# Designing an antibody Fv against an ATP-dependent zinc protease domain-containing protein

The target is an ATP-dependent zinc protease domain-containing protein, whose residues carry no prefix: MFKKKTAGLVEPITLINGKNQITVLGKFDTGAQRTSIDKTLFEKLKLKSIGEVEVKNIHGTSKRPLAELVLIIKGKRLAARVNVADRSLRKFKVLIGRSTIFNNFIVDITKSHNSPLVGDLNESLRNWGKR

The starting Fv, with heavy (H:) and light (L:) chains each numbered sequentially: VH: QVQLVQSGAEVKKPGASVKVSCKAFGYTFTDLSIHWVRQAPGQGLEWVGWIFPISGFANYAQKFQGRVTMTRDTSISTAYMELSRLRSDDTAVYYCARPSLGVPGFAIWGQGTMVTVSS VL: DIQMTQSPSSVSASVGDRVTIACRASESVDIDLNWYQQRPGKAPQLLIYAASNLLSGVPSRFSGSGSGTDFTLTINSLQPEDFATYYCQQGFVAPATFGGGTKLEIK

This is the structural model for those sequences.
């Protein structure tokens, strides 16, 4: 599996841990380092923490559990290590970062799968043009 | 108490296959990935691939695609690595390793299995 | 794949010395950089995970630093048992990759 697939900003992401499986919409973010999943997905999939990593953001440093699982994105099965974060206030419970994008995907910002953010994306493109 | 115990040394001829076992003790085998890393004599460490024992899903380094198969038997908490079409440059110590709960690096290693491919 | 480059490849030092080993990644690995010690005839042993976290039981004379592409392992006040080979390893993307190793020899 050395051929990159094209993905939109929002794609269905299937998360798998053994017999436990959940499919949700996830957001591709080339500005994020490691892929993150919401803590409720961690619990429902019965994942185990393999440690904590410090994650820096504009509000400071936090420690996030790390977990291993299988992802299916655009038909591609990937073994992945992901951060576990509280995404309760976010639209997307899965954020696909550079750790998963690297060597696997090309991200097309004009393409989306059933995205509630299509309008927001179009607005962002319009604002970019006003510069 | 947590440990990984590997099968004994093997001597093989070029073209043959080898299957190394890695038996897990002291933890729930299906909770954590098993990685395989090899080291040729006098050389550095080279990652071969990993397997998720809960599903049997495995990924391999591109160099080994088509020659390596990683499997497991959850009833005896044992992972396997099979390498086929052996060459003299496959001579190495083969290690299994895993992360620990709370520690993402390879905290637990098997003792290693020397595989010698004599030309 | 992300290539890991260690320097130096070997170093001679005396008990009590301070030694610094560098590790550089060809692409950012964030902080997902681990350090291992390997004594002759033995399996590698994890010293430091996630760039700077000491594994429980590892002496405090070992420290790690760095993020992104540039990482350092430092050993303060070298002890006789520290003469071994050291490897860095990135765990950010598959395949996991190791540096070429640094052999620390007694002067």
């Amino acid at each position: 599996m050395f051929k990159k697939k094209t993905a939109g900003l929002v794609e269905p992401i299937t998360l798998i841990n053994g017999k436990n499986q959940i499919t949700v919409l996830g957001k591709f973010d080339t500005g994020a380092q490691r892929t993150s999943i919401d803590k409720t997905l961690f619990e429902k999939l019965k994942l185990k923490s393999i440690g904590e990593v410090e994650v820096k953001n504009i509000h400071g440093t936090s420690k996030r559990p790390l977990a291993e699982l299988v992802l299916i994105i655009k038909g591609k099965r990937l073994a992945a290590r992901v951060n576990v974060a509280d995404r309760s206030l976010r639209k997307f419970k899965v954020l696909i970062g550079r750790s998963t994008i690297f060597n696997n995907f090309i991200v097309d910002i004009t393409k989306s799968h059933n995205s509630p953010l299509v309008g927001d994306l179009n607005e962002s493109l319009r604002n970019w043009g006003k510069r | 108490q947590v440990q990984l115990v590997q099968s004994g040394a093997e001597v093989k001829k070029p073209g043959a296959s080898v299957k190394v076992s890695c038996k897990a003790f002291g933890y729930t085998f299906t909770d954590l990935s098993i990685h395989w890393v090899r080291q040729a004599p006098g050389q550095g460490l080279e990652w071969v691939g990993w397997i998720f024992p809960i599903s049997g899903f495995a990924n391999y380094a591109q160099k080994f695609q088509g020659r390596v198969t990683m499997t497991r038997d959850t009833s005896i908490s044992t992972a396997y690595m099979e390498l086929s079409r052996l060459r003299s440059d496959d001579t190495a110590v083969y290690y299994c390793a895993r992360p620990s709960l709370g520690v993402p690096g390879f905290a637990i290693w098997g003792q290693g299995t020397m595989v010698t491919v004599s030309s | 794949d992300i290539q890991m480059t260690q320097s130096p490849s070997s170093v001679s030092a005396s008990v009590g010395d301070r030694v610094t080993i560098a590790c550089r990644a060809s692409e950012s690995v964030d902080i997902d950089l681990n350090w291992y010690q390997q004594r002759p005839g033995k399996a590698p042993q994890l010293l430091i995970y996630a760039a700077s976290n000491l594994l429980s039981g590892v002496p405090s004379r070992f420290s790690g630093s760095g993020s992104g592409t540039d990482f350092t392992l430092t050993i303060n006040s070298l002890q006789p048992e520290d003469f071994a080979t050291y490897y860095c390893q990135q765990g950010f993307v598959a395949p996991a990759t190791f540096g070429g190793g640094t052999k620390l020899e007694i002067k």

All structures and binding effects described here are computed predictions, not measurements.

## The heavy-chain loops and CDR-L3

H:I54 in CDR-H2 rests against target residues N17 and G18. What does H:I54->K do?

Predicted binding is essentially unchanged, and the starting design remains the running best. Lysine lies against the same residues, which suggests that this spot does not require a branched hydrophobic side chain.

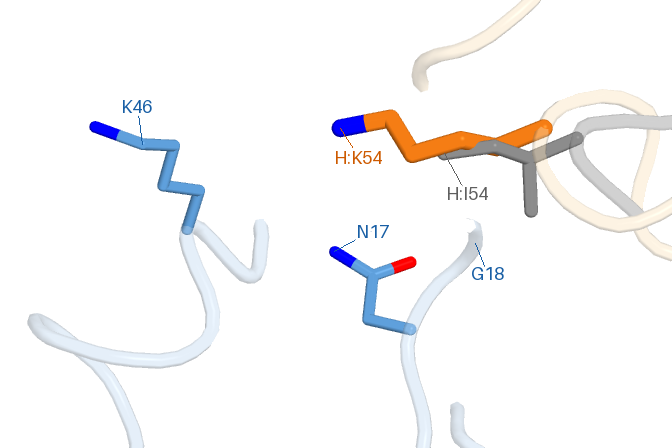
H:I54->K near N17, G18 and K46, with the old side chain gray, the new one orange and target residues blue. Each close-up shows one of several predicted models, with close polar atoms joined by dashes; the discussion ignores those that don't recur across predictions.

H:D31 in CDR-H1 touches K48, while H:F52 in CDR-H2 covers E68, L69, V70 and A79. How does H:D31->N/H:F52->V fare?

It is far inferior by the score, and the Fv cannot be placed reliably. Losing a charge near K48 or a broad ring over the target's strands could be responsible, but the trial does not separate them.

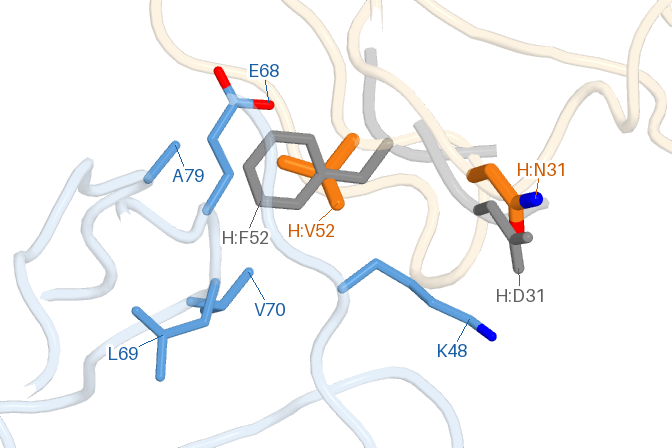
H:D31->N/H:F52->V with K48, E68, L69, V70 and A79.

In CDR-H3, H:P104 contacts L66 and hydrogen-bonds through its backbone to R81. In CDR-L3, L:F92 lies against Q33, R34, R98 and S99. What follows from H:P104->L/L:F92->E?

The modelled interface deteriorates sharply, leaving no dependable binding geometry. Glutamate might seem suited to the nearby arginines, but the pair gives up both aromatic surface and proline's rigidity, and either may matter.

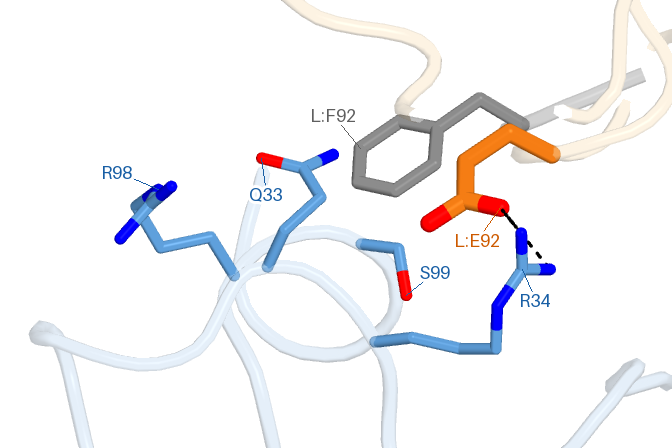
L:F92->E with Q33, R34, R98 and S99.

H:G102 in CDR-H3 only grazes S49, I50, G51 and E52. What is the effect of H:G102->E?

Predicted binding is greatly reduced. With the complex uncertain, no contacts explain why. One possibility is that the loop, in its present surroundings, adjusts poorly to a side chain here.

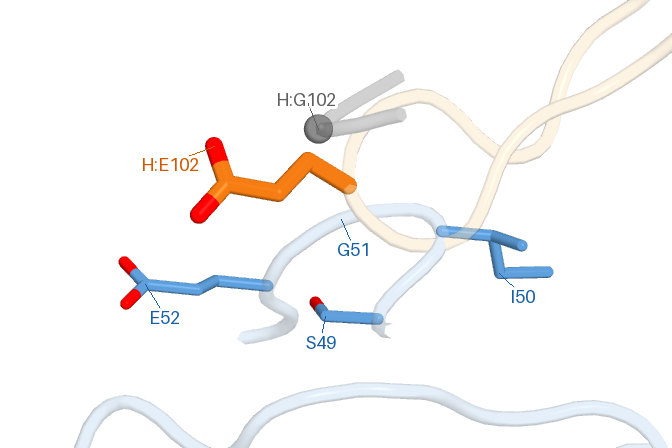
H:G102->E laid onto the earlier design's pose, beside S49, I50, G51 and E52.

H:D31 still meets K48, and H:F52 still spans E68, L69, V70 and A79. What happens with H:D31->G/H:F52->Y?

The pair is computed to be strongly unfavorable, and the model finds no convincing placement. Tyrosine's hydroxyl may fit poorly against the strands, or glycine may loosen CDR-H1; neither replacement can be singled out.

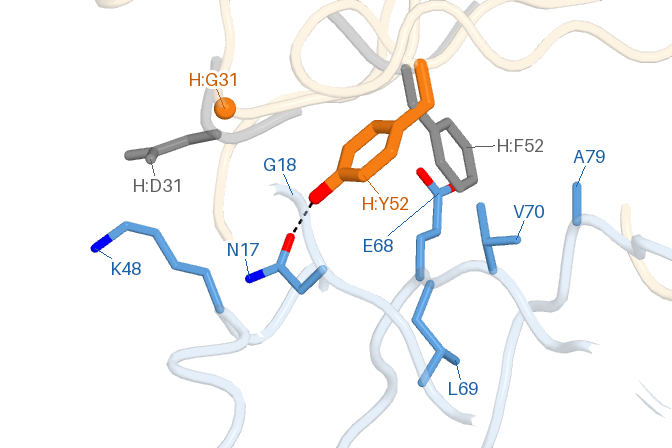
H:D31->G/H:F52->Y with N17, G18, K48, E68, L69, V70 and A79.

H:L101 in CDR-H3 brushes K48, S49 and I50, and L:G91 in CDR-L3 just reaches R34 and R81. How does H:L101->N/L:G91->Q compare?

Predicted binding is improved, making this the running best. L:Q91 packs against R81 and hydrogen-bonds to it through both backbone and side chain, whereas H:N101 only skims S49. An amide is a good acceptor for arginine, so the R81 contacts are a plausible cause, though the replacements are tested together.

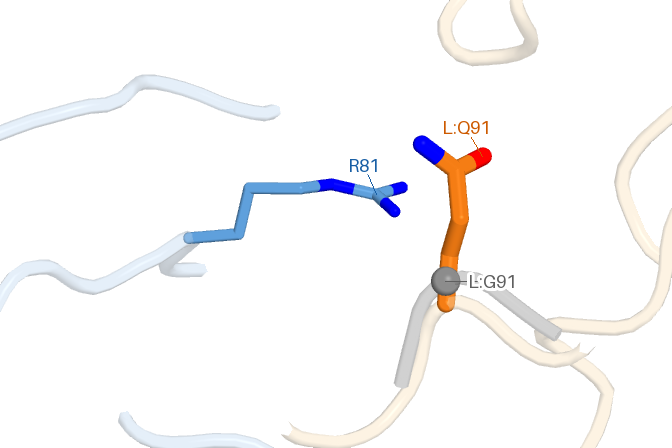
L:G91->Q beside R81.

Within CDR-H3, H:P99 has no persistent target contact, and H:G102 lightly touches I50, G51 and E52. What does H:P99->K/H:G102->L bring?

The result is far inferior to the running best by the score, with no trustworthy bound arrangement. Proline and glycine both have unusual backbone preferences, so exchanging them together may reshape the loop.

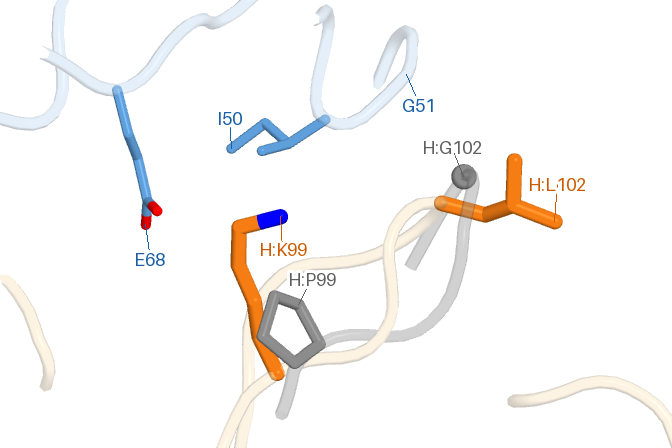
H:P99->K/H:G102->L with I50, G51 and E68.

## CDR-H2 and the light-chain rim

The ring of H:F52 sits on E68, L69, V70 and A79. What does H:F52->V do alone?

The modelled interface deteriorates. Valine keeps only a faint contact with A79, although H:I54 gains packing against N17. This trial isolates the position, and the likely explanation is that valine is too small to cover the patch.

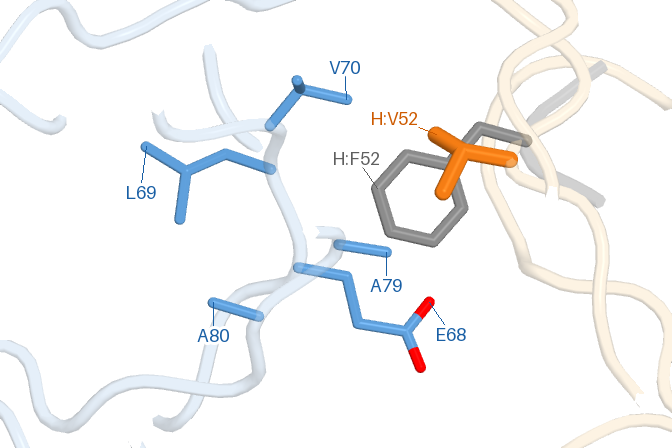
H:F52->V with E68, L69, V70, A79 and A80.

H:W50 in CDR-H2 contacts E68 and A79, and L:V93 in CDR-L3 contacts S99 and F102. How does H:W50->F/L:V93->M turn out?

Predicted binding is reduced by a wide margin, and the Fv's position becomes uncertain. Both replacements remain hydrophobic, so shape is the likelier problem, but the trial cannot say at which site.

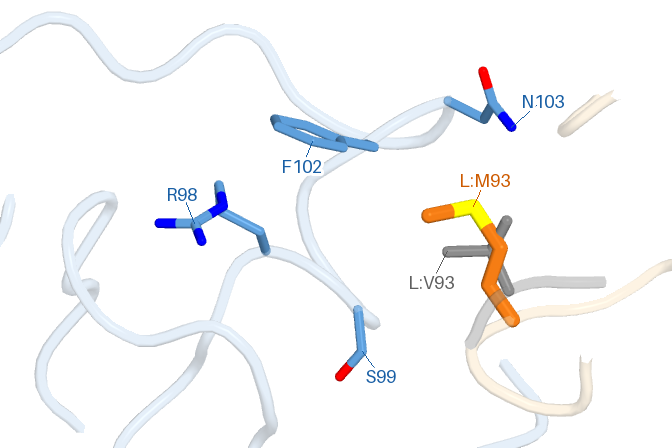
L:V93->M with R98, S99, F102 and N103.

## The strand from I50 to E54

H:G102 passes lightly over I50, G51 and E52, while L:I31 in CDR-L1 leans on V53. What comes of H:G102->E/L:I31->N?

The pair is computed to be favorable and joins the running best. L:N31 hydrogen-bonds to the backbone of E54, while H:E102 hardly engages the strand. Packing also appears between H:W50 and A80, H:I54 and N17, and H:P99 and I50.

The same glutamate is strongly unfavorable in the starting design, so its effect appears to depend on context. L:N31, or the previously adopted H:N101 and L:Q91, may let the loops settle differently.

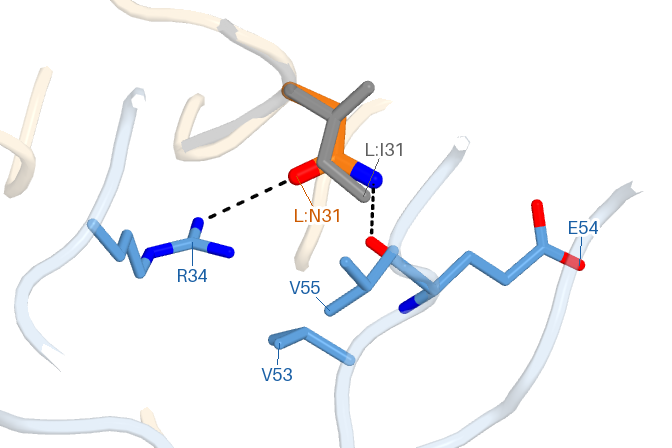
L:I31->N with R34, V53, E54 and V55.

## The heavy-chain face

H:I54 lies against N17 and G18. What changes with H:I54->N?

Predicted binding stays about level, so the running best keeps isoleucine. Asparagine hydrogen-bonds to N17 and still touches G18. The new bond may merely repay the cost of taking polar groups out of water.

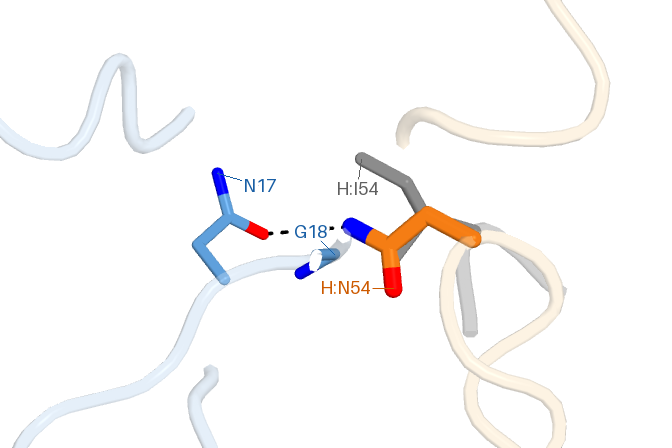
H:I54->N beside N17 and G18.

H:W50 now reaches E68, A79, A80 and R81. Where does H:W50->M lead?

The modelled interface improves, and methionine is carried forward. It packs only against A79, and H:N59 loses its packing and hydrogen bond with that residue, while H:P104 gains contact with I50. These contacts do not readily explain the gain; a slimmer, flexible side chain may let neighboring loops sit more comfortably.

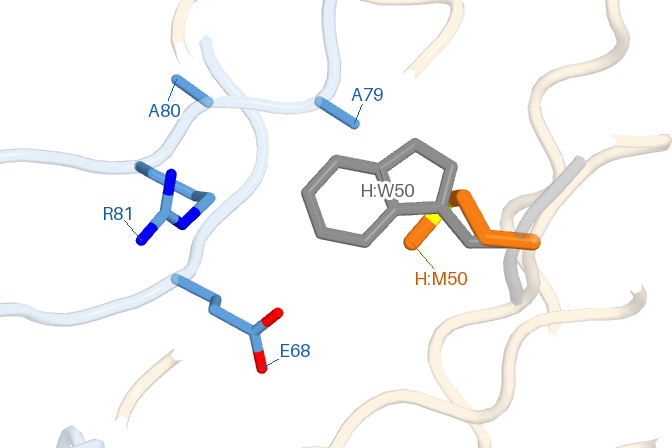
H:W50->M with E68, A79, A80 and R81.

H:N101 now hydrogen-bonds to the backbone of S49 and shares a backbone-to-backbone bond with G51, while H:I54 still touches N17 and G18. What results from H:I54->N/H:N101->L?

Predicted binding is about unchanged, and neither replacement is kept. H:N54 again bonds to N17 and contacts G18. H:L101 only brushes K48 through G51, and H:P99 loses its packing with I50. The hydrogen bonds of H:N101 therefore seem dispensable, at least in this combination.

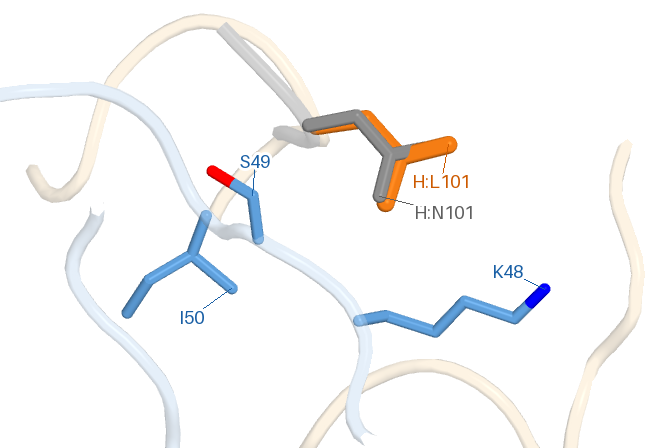
H:N101->L with K48, S49 and I50.

Starting from those same bonds to S49 and G51, what does H:N101->M do?

This replacement is computed to be unfavorable. The backbone bond to G51 survives, but the S49 bond goes, along with H:P104's packing against I50 and L:S28's backbone bond to R98. Since leucine is tolerated in the preceding trial, these wider shifts may matter more than the missing amide.

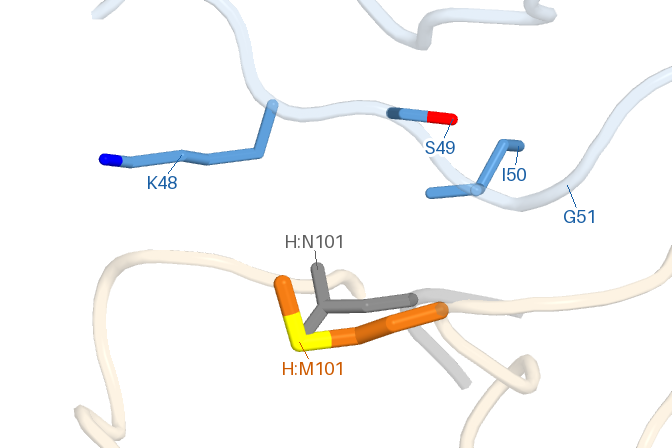
H:N101->M with K48, S49, I50 and G51.

H:S33 in CDR-H1 hydrogen-bonds to E68 through backbone and side chain, and H:F57 in CDR-H2 covers V70, R77, L78 and A79. How does H:S33->G/H:F57->Y perform?

It is inferior by the score. Tyrosine bonds to the backbone of R77 and retains the packing except at L78, but glycine scarcely reaches E68. H:H35 picks up a bond to E68, and H:N59 takes over from H:M50 against A79. Losing serine's bonds plausibly outweighs the gains, although tyrosine may share the blame.

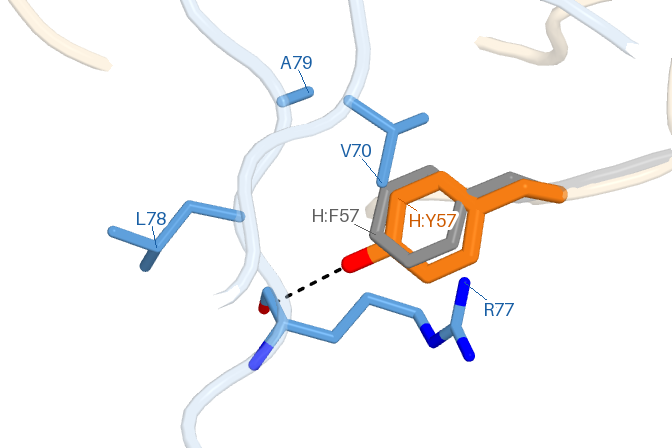
H:F57->Y with V70, R77, L78 and A79.

H:M50 touches A79, and H:N101 bonds to the backbones of S49 and G51. What is the effect of H:M50->W/H:N101->D?

Predicted binding is severely reduced, and no reliable complex emerges. This variant differs from the previous running best, which also has H:W50, only by aspartate, pointing to that residue as the main cause. A carboxylate may be poorly accommodated beside backbone carbonyls and the neighboring H:E102.

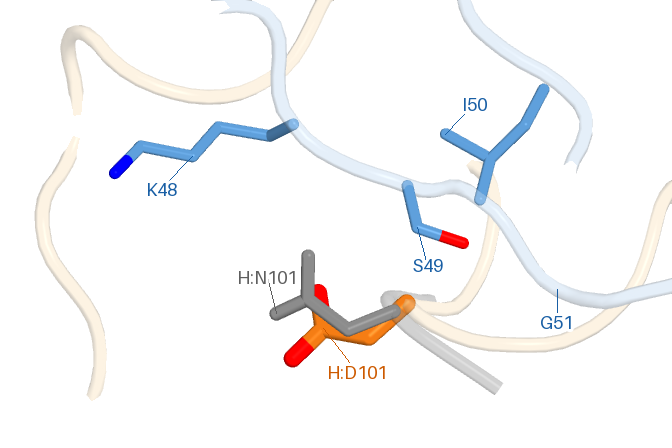
H:N101->D laid onto the earlier design's pose, with K48, S49, I50 and G51.

## The whole interface

The overall best carries H:W50->M/H:L101->N/H:G102->E/L:I31->N/L:G91->Q. It is far superior to the start by the score, and its interface is predicted with confidence.

Its sequence is: VH: QVQLVQSGAEVKKPGASVKVSCKAFGYTFTDLSIHWVRQAPGQGLEWVGMIFPISGFANYAQKFQGRVTMTRDTSISTAYMELSRLRSDDTAVYYCARPSNEVPGFAIWGQGTMVTVSS VL: DIQMTQSPSSVSASVGDRVTIACRASESVDNDLNWYQQRPGKAPQLLIYAASNLLSGVPSRFSGSGSGTDFTLTINSLQPEDFATYYCQQQFVAPATFGGGTKLEIK

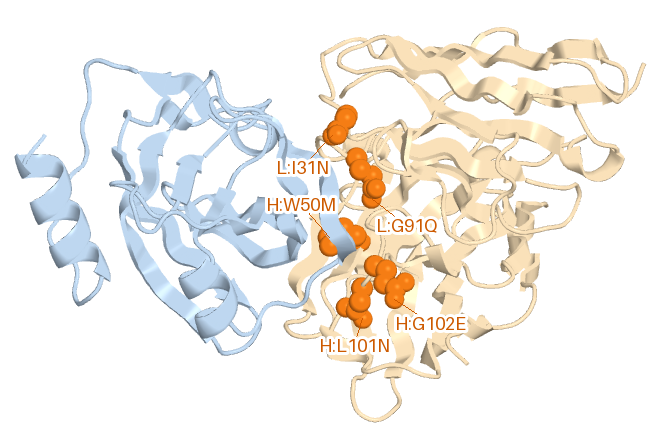
The final complex, with the target pale blue, the binder pale orange and side chains that differ from the start as orange spheres.

On the heavy chain, the predictions favor aromatic cover over V70 and A79, supplied by H:F52 and H:F57, with methionine preferred to tryptophan at H:50. Small, polar H:S33 holds E68, while H:P99 and H:P104 pack against I50 and neutral H:N101 bonds to the nearby backbone. H:54 accepts isoleucine, lysine or asparagine about equally.

On the light chain, the favored design offers the amide of L:Q91 to R81, a salt bridge from L:D32 to R34, and hydrophobic L:F92 and L:V93 to the surface around R98, S99 and F102. L:N31 and H:E102 are supported only as a pair, and neither makes a firm contact in the final model.

The predictions argue against valine at H:52 and methionine or aspartate at H:101. Less directly, because the evidence comes from paired replacements, they also discourage giving up H:S33, the CDR-H3 prolines, L:F92 or L:V93.